Designing a nanobody against a bacterial heme-degrading domain protein

The target is a bacterial protein containing a heme-degrading domain, and the sequence used may represent only that domain.

Target sequence: MDTGIELEKFTNSMALEMGLAVVGLAKSRNQYIALEINRLNQSVFLFVDDSLPVDKHNWLRRKANVAKQFEESSLNVKNDLKNGNMTLEKSFGLDEKDFIAKGGSIPIFVKNAGMVATITVSGLHDEEDHKIIIDALKGKYF

Its binding site combines an acidic loop (E71, E72), helical residues (F70, N76, D80, F92), strand residues (E6, F109) and the N-terminus. The binder is a nanobody, numbered sequentially along its chain rather than by an antibody convention.

Starting nanobody: QVQLVESGGGLVQAEGSLRLSCLVSGDVSSNYNMGWYRQAPGKQREFVARILRSGKTEYADSVRGRFTISKDNSKKTLYLQMGSLQPEDTAVYYCRLYKSYSYWGQGTQVTVSS

This is the structural model for those sequences.
């Protein structure tokens, strides 16, 4: 459904606000998530709920790599792979150690600058990981 | 408001070629990701190809090597060049523009006869 977040600008202060909005919504719903906002190679927001396994960083990274590679939400990539009868390894030569096509990562684009960041959630069912980002940010940023 | 209008569909013999066009109109930049999907009768809509704003292209395995996606930003037009067409390519083909919300065209029919 939603494919990316389009902004006029993106700053570290905005990343803090966006991260807190998503984490806050998860807490209000009694949902336990890990969340990272990454400026392509620099983490500018990271939160991992105490109840989650220590390896959640790896899930965040693998989802974000899909959004970066395909310049598209990881949920849309998952759906396109299914609908095209494709896999990351067979069709694109991408190792699942570094890439996972599950919902929860959304690219952030800035007008006239292209893709500048990803926002990634893990810890829920993958479609819900995607949806909580949309629920928290729609109407404020897009 | 954004509108997508597909054209160029029709009836073609197996092993033939066809070029689809998708004209983008309205208040939108031509530098968004765009793609083609198709839906055969009684089947789910399936991904065919897309072109990223960077120019990178991606294809479903069933069409890789036979179809070529491209765009002309000056004409605000997305293309799908379809070669080596087979009866299983018969479908309504839809254009998609990827923004915060995806936009879809109304579709153009492609029929490949054996």
């Amino acid at each position: 459904m939603d494919t990316g977040i389009e902004l006029e600008k993106f700053t570290n202060s905005m990343a803090l606000e966006m991260g807190l909005a998503v984490v806050g919504l998860a807490k209000s719903r009694n949902q336990y998530i890990a969340l990272e906002i990454n400026r392509l190679n620099q983490s500018v927001f990271l939160f991992v709920d105490d109840s989650l396994p220590v390896d959640k960083h790896n899930w965040l990274r693998r989802k974000a790599n899909v959004a970066k590679q395909f310049e598209e939400s990881s949920l849309n990539v998952k759906n396109d792979l299914k609908n095209g009868n494709m896999t990351l390894e067979k069709s694109f030569g991408l190792d699942e150690k570094d890439f996972i096509a599950k919902g929860g990562s959304i690219p952030i684009f800035v007008k006239n600058a292209g893709m500048v960041a990803t926002i990634t959630v893990s810890g829920l069912h993958d479609e819900e990981d995607h949806k909580i980002i949309i629920d928290a940010l729609k109407g404020k940023y897009f | 408001q954004v509108q997508l209008v597909e054209s160029g569909g029709g009836l073609v013999q197996a092993e033939g070629s066809l070029r689809l066009s998708c004209l983008v109109s309205g208040d939108v930049s031509s530098n968004y990701n765009m793609g083609w999907y198709r839906q055969a009768p009684g089947k789910q809509r399936e991904f065919v190809a897309r072109i990223l704003r960077s120019g990178k292209t991606e294809y479903a395995d069933s069409v890789r090597g036979r179809f070529t996606i491209s765009k002309d930003n000056s004409k605000k037009t997305l293309y799908l060049q379809m070669g080596s067409l087979q009866p299983e390519d018969t479908a309504v083909y839809y254009c998609r523009l990827y923004k915060s919300y995806s936009y879809w065209g109304q579709g153009t029919q492609v029929t490949v006869s054996s």

All structures and outcomes here are computational predictions, not experimental measurements. Each round mutates the nanobody and compares the result with the incumbent, the best design so far.

Round 1 tests L52->T in CDR2, which is predicted to be beneficial. Leucine packs against target F70 and E71, whereas threonine keeps the E71 contact and adds a hydrogen bond to it. A small hydroxyl side chain probably suits this carboxylate better than a hydrocarbon does. T52 enters the incumbent.

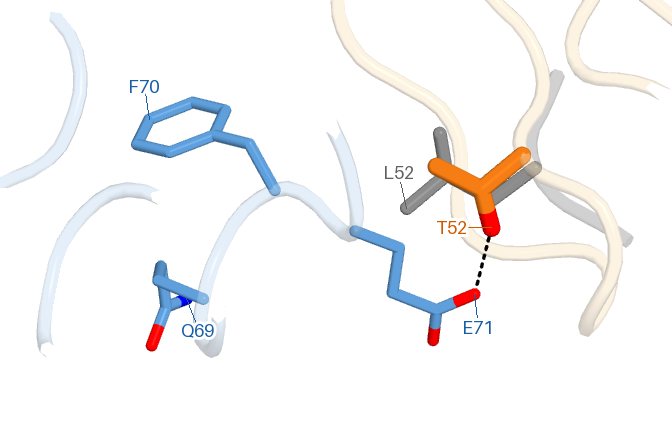
L52->T beside target Q69, F70 and E71, with the old side chain gray, the new one orange and target residues blue. Dashes in these pictures mark polar contacts in a single prediction; the text goes by what most predictions agree on, which may be fewer bonds.

In round 2, R53->Y + R96->Y is predicted to be strongly deleterious. R53 in CDR2 forms a salt bridge with target E6 and packs against F109, while R96 in CDR3 grazes target N76 and D80. The double mutant cannot be placed reliably on the target. Removing two positive charges from an acidic interface may be responsible, but neither mutation can be blamed individually. Both are discarded.

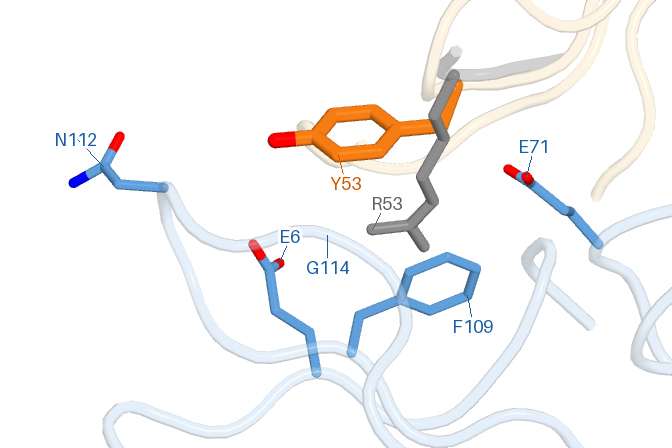
R53->Y with target E6, E71, F109, N112 and G114.

Round 3 introduces Y59->K in CDR2, and the change is predicted to be neutral. Tyrosine only brushes target M86 and F92, and lysine only M86, so the position appears peripheral. The incumbent stands.

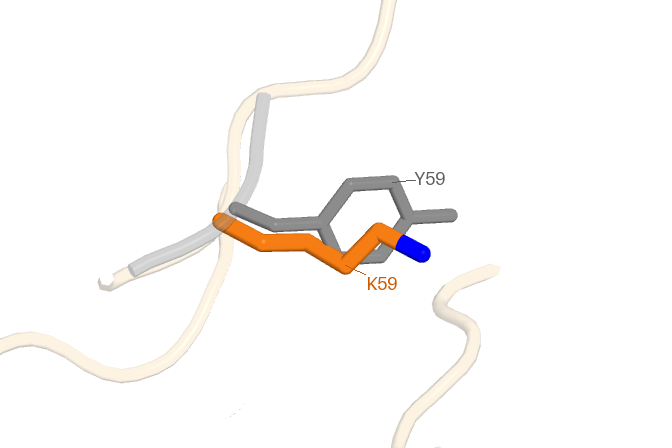
Y59->K, with no target residue near enough to draw.

R96->T, in round 4, is predicted to be deleterious. Threonine loses arginine's light contact with target N76 and D80, and the nanobody shifts, breaking the salt bridge from its R50 to D80 despite making new contacts elsewhere. R96 may help orient the binder more than its sparse contacts suggest, and it stays.

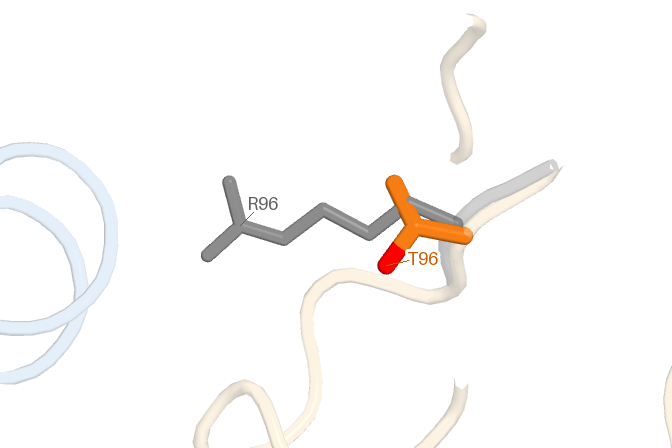
R96->T with the old binder overlaid on the new pose and no target residue near enough to draw.

Round 5 makes S100->N in CDR3, a mutation predicted to be beneficial. Serine lies loosely against target M1, D2 and T3, while asparagine packs against M1. The larger polar side chain probably reaches the N-terminus better. N100 is carried forward.

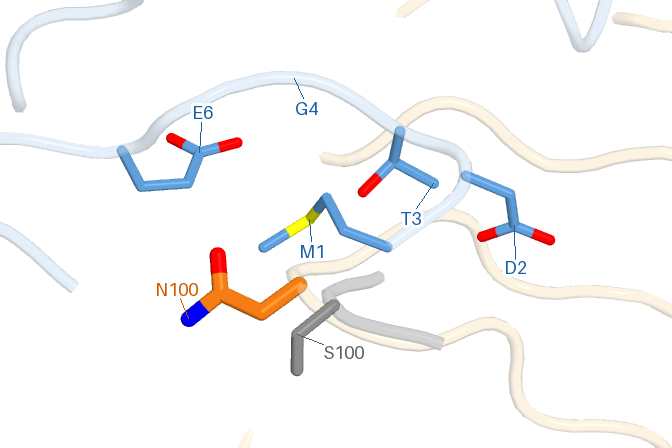
S100->N beside target M1, D2, T3, G4 and E6.

Next door, K99->F in round 6 is predicted to be deleterious. The backbone of K99 hydrogen-bonds to target T3, which phenylalanine merely skims, and a hydrogen bond from binder R96 to target N76 also disappears. Since the bond to T3 uses the backbone, the ring may act indirectly by disturbing the loop. Lysine is retained.

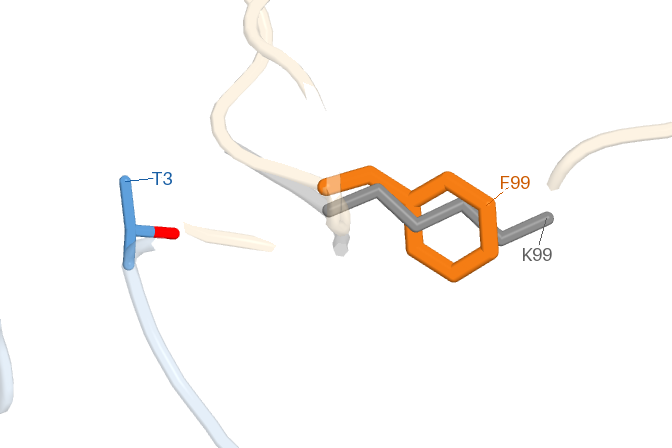
K99->F beside target T3.

Round 7 turns to CDR1 with Y32->F, predicted to be neutral. Both rings pack against target E6, suggesting that the hydroxyl adds little here. Extra CDR3 contacts with target K138 and F142 bring no net gain, and the incumbent is unchanged.

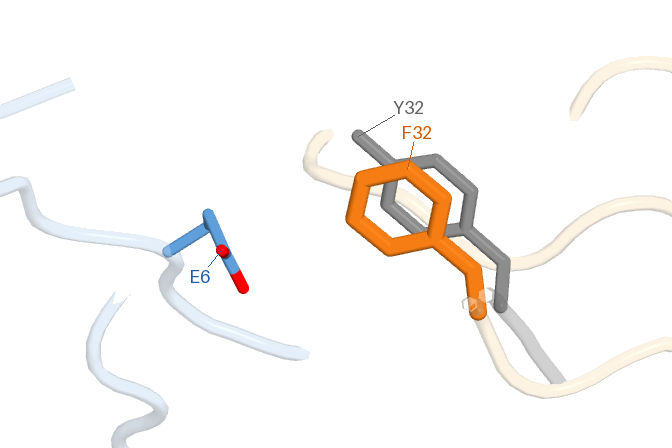
Y32->F beside target E6.

In round 8, Y98->K in CDR3 is predicted to be strongly deleterious. Tyrosine packs against target T3 and E72. Lysine forms a salt bridge with E72, but the pose shifts, and framework residues Y37 and F47 lose their packing against target D80. In this design, the new charge pair apparently cannot offset the rearrangement. Y98 remains.

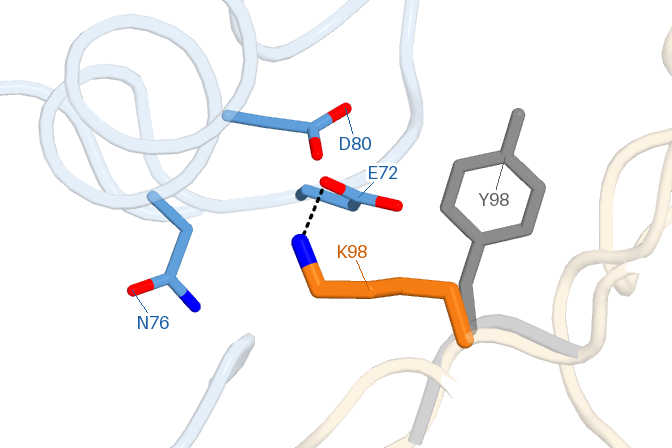
Y98->K near target E72, N76 and D80, with the old binder overlaid on the new pose.

Round 9 combines K99->R + Y101->A in CDR3, and the pair is predicted to be deleterious. Arginine preserves the backbone hydrogen bond to target T3. Y101 lightly contacts target T3 and K138, whereas alanine only grazes D2. These small differences neither explain the loss nor identify its source, and both mutations are dropped.

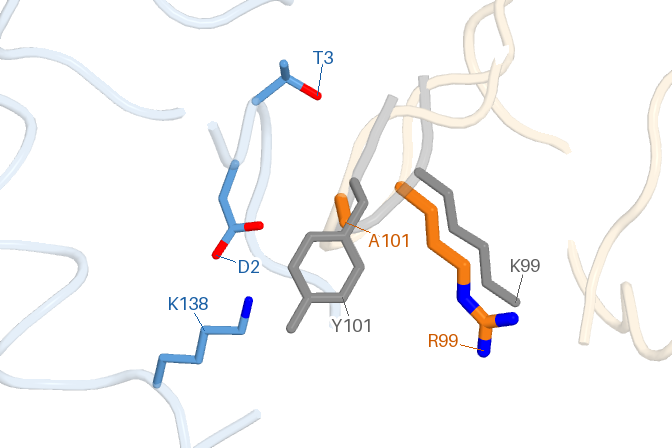
K99->R + Y101->A with target D2, T3 and K138.

E58->F, the CDR2 mutation of round 10, is predicted to be strongly beneficial. Both residues pack against target F70 and F92, but phenylalanine offers these rings an aromatic partner. It probably also avoids the cost of stripping water from a carboxylate against a hydrophobic patch. CDR3 adjusts too, with R96 trading its hydrogen bond to target N76 for a salt bridge with E72. F58 joins the incumbent.

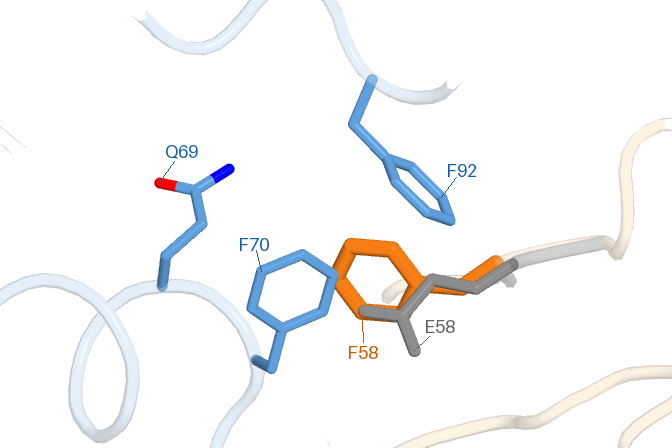
E58->F beside target Q69, F70 and F92.

Round 11 tests R50->K in CDR2, which is predicted to be neutral. Arginine now forms salt bridges with target E72 and D80. Lysine keeps the E72 bridge and hydrogen-bonds to the backbone of target F70. Elsewhere, binder K56 gains a bridge to target E71 as R96 loses its bridge to E72. The exchanges appear to balance, and the incumbent stands.

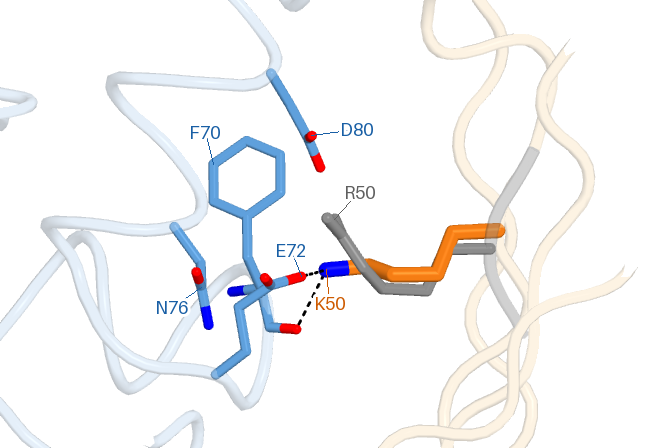
R50->K with target F70, E72, N76 and D80.

In round 12, R50->K + T57->I is predicted to be beneficial. K50 again engages target E72 and the F70 backbone, and the backbone of binder N100 now pairs with that of target T3. Because R50->K alone is neutral, the gain points to T57->I, at least alongside K50. Neither threonine nor isoleucine at this CDR2 position contacts the target consistently, so any effect is presumably indirect, perhaps through loop shape. Both mutations are kept.

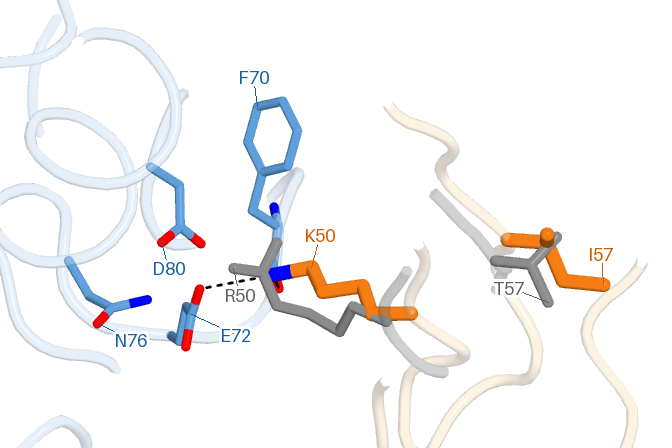
R50->K + T57->I with target F70, E72, N76 and D80.

Round 13 pairs T52->Y + R96->K, with an effect predicted to be strongly deleterious. Tyrosine gives up threonine's hydrogen bond to target E71 for one to the Q69 backbone and packs across Q69, F70 and E71. K96 replaces arginine's light contacts with a salt bridge to target D80. However, binder R53 loses its bridge to target E6, and S54 its hydrogen bond to E71. The bulky ring may displace CDR2, although the two mutations cannot be separated. Neither is adopted.

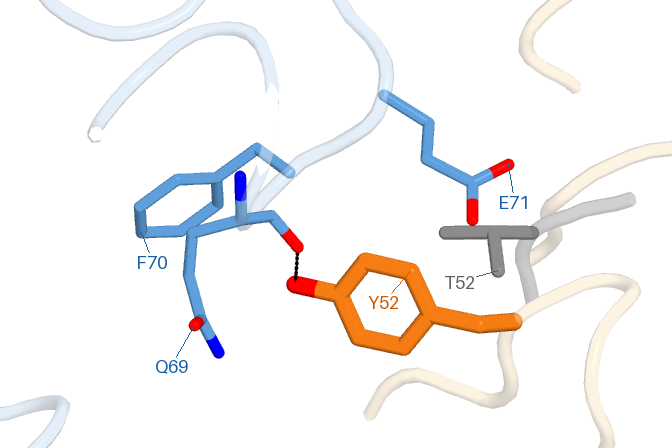
T52->Y beside target Q69, F70 and E71.

For round 14, Y59->F + Y101->E is predicted to be neutral. Either ring at position 59 only brushes target F92. Y101 now packs against target D2 and K138 and hydrogen-bonds to the latter. Glutamate forms a salt bridge with K138 but lies near the like charge of D2, so attraction and repulsion may cancel. The incumbent is retained.

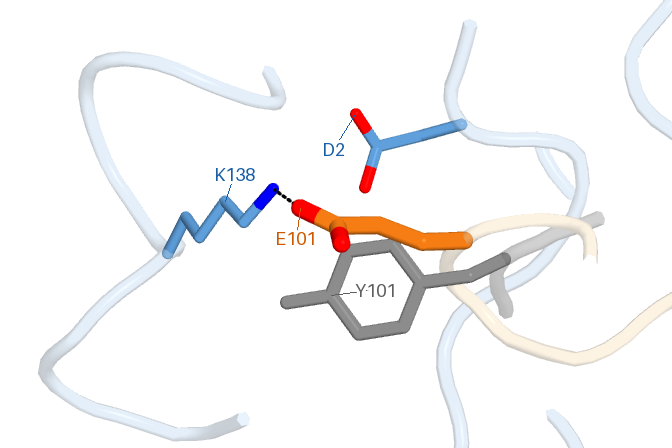
Y101->E with target D2 and K138.

Round 15 combines R53->Y + Y98->K and is predicted to be neutral. Y53 loses the salt bridge to target E6 but packs against F109, A113 and G114 and hydrogen-bonds to E71 and G114. K98 exchanges packing on target T3 and E72 for a salt bridge with D2. Both mutations appeared earlier in strongly deleterious variants, so their effects seem to depend on the surrounding sequence. Neither is carried forward.

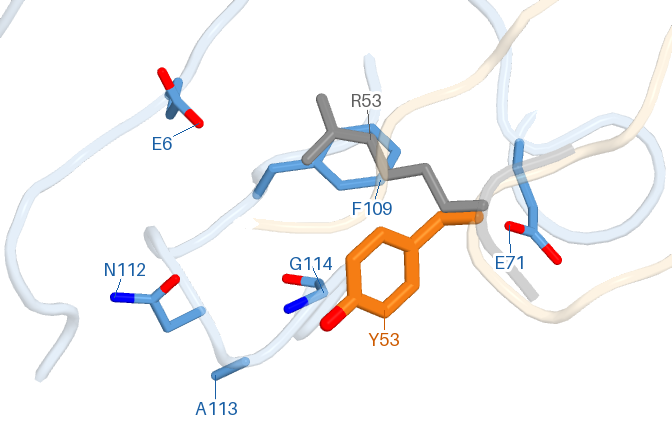
R53->Y with target E6, E71, F109, N112, A113 and G114.

The best design is the round 12 incumbent, carrying R50->K + L52->T + T57->I + E58->F + S100->N. It is predicted to be a large improvement on the start, with a confidently modelled interface.

Final nanobody: QVQLVESGGGLVQAEGSLRLSCLVSGDVSSNYNMGWYRQAPGKQREFVAKITRSGKIFYADSVRGRFTISKDNSKKTLYLQMGSLQPEDTAVYYCRLYKNYSYWGQGTQVTVSS

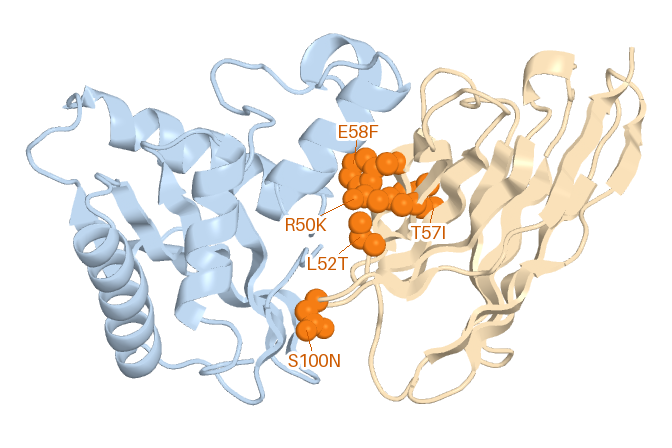
The final complex, with the target pale blue, the nanobody pale orange and the side chains that differ from the start as orange spheres.

The predictions favor an aromatic side chain at binder position 58 against target F70 and F92, and a small hydrogen-bonding residue at 52 against target E71. Around the acidic loop, they accept lysine or arginine at binder position 50, with S54 and K56 also engaging target E71, while binder Y37 and F47 rest on target D80. At the target's N-terminus they favor asparagine over serine at binder position 100. Isoleucine at 57 is favored alongside K50, for reasons the contacts leave open.

The predictions also favor keeping binder R96, since every variant replacing it fares worse, and give no reason to replace R53 or Y98. They argue against glutamate at 58, phenylalanine at 99, and new salt bridges that come at the expense of the surrounding interface.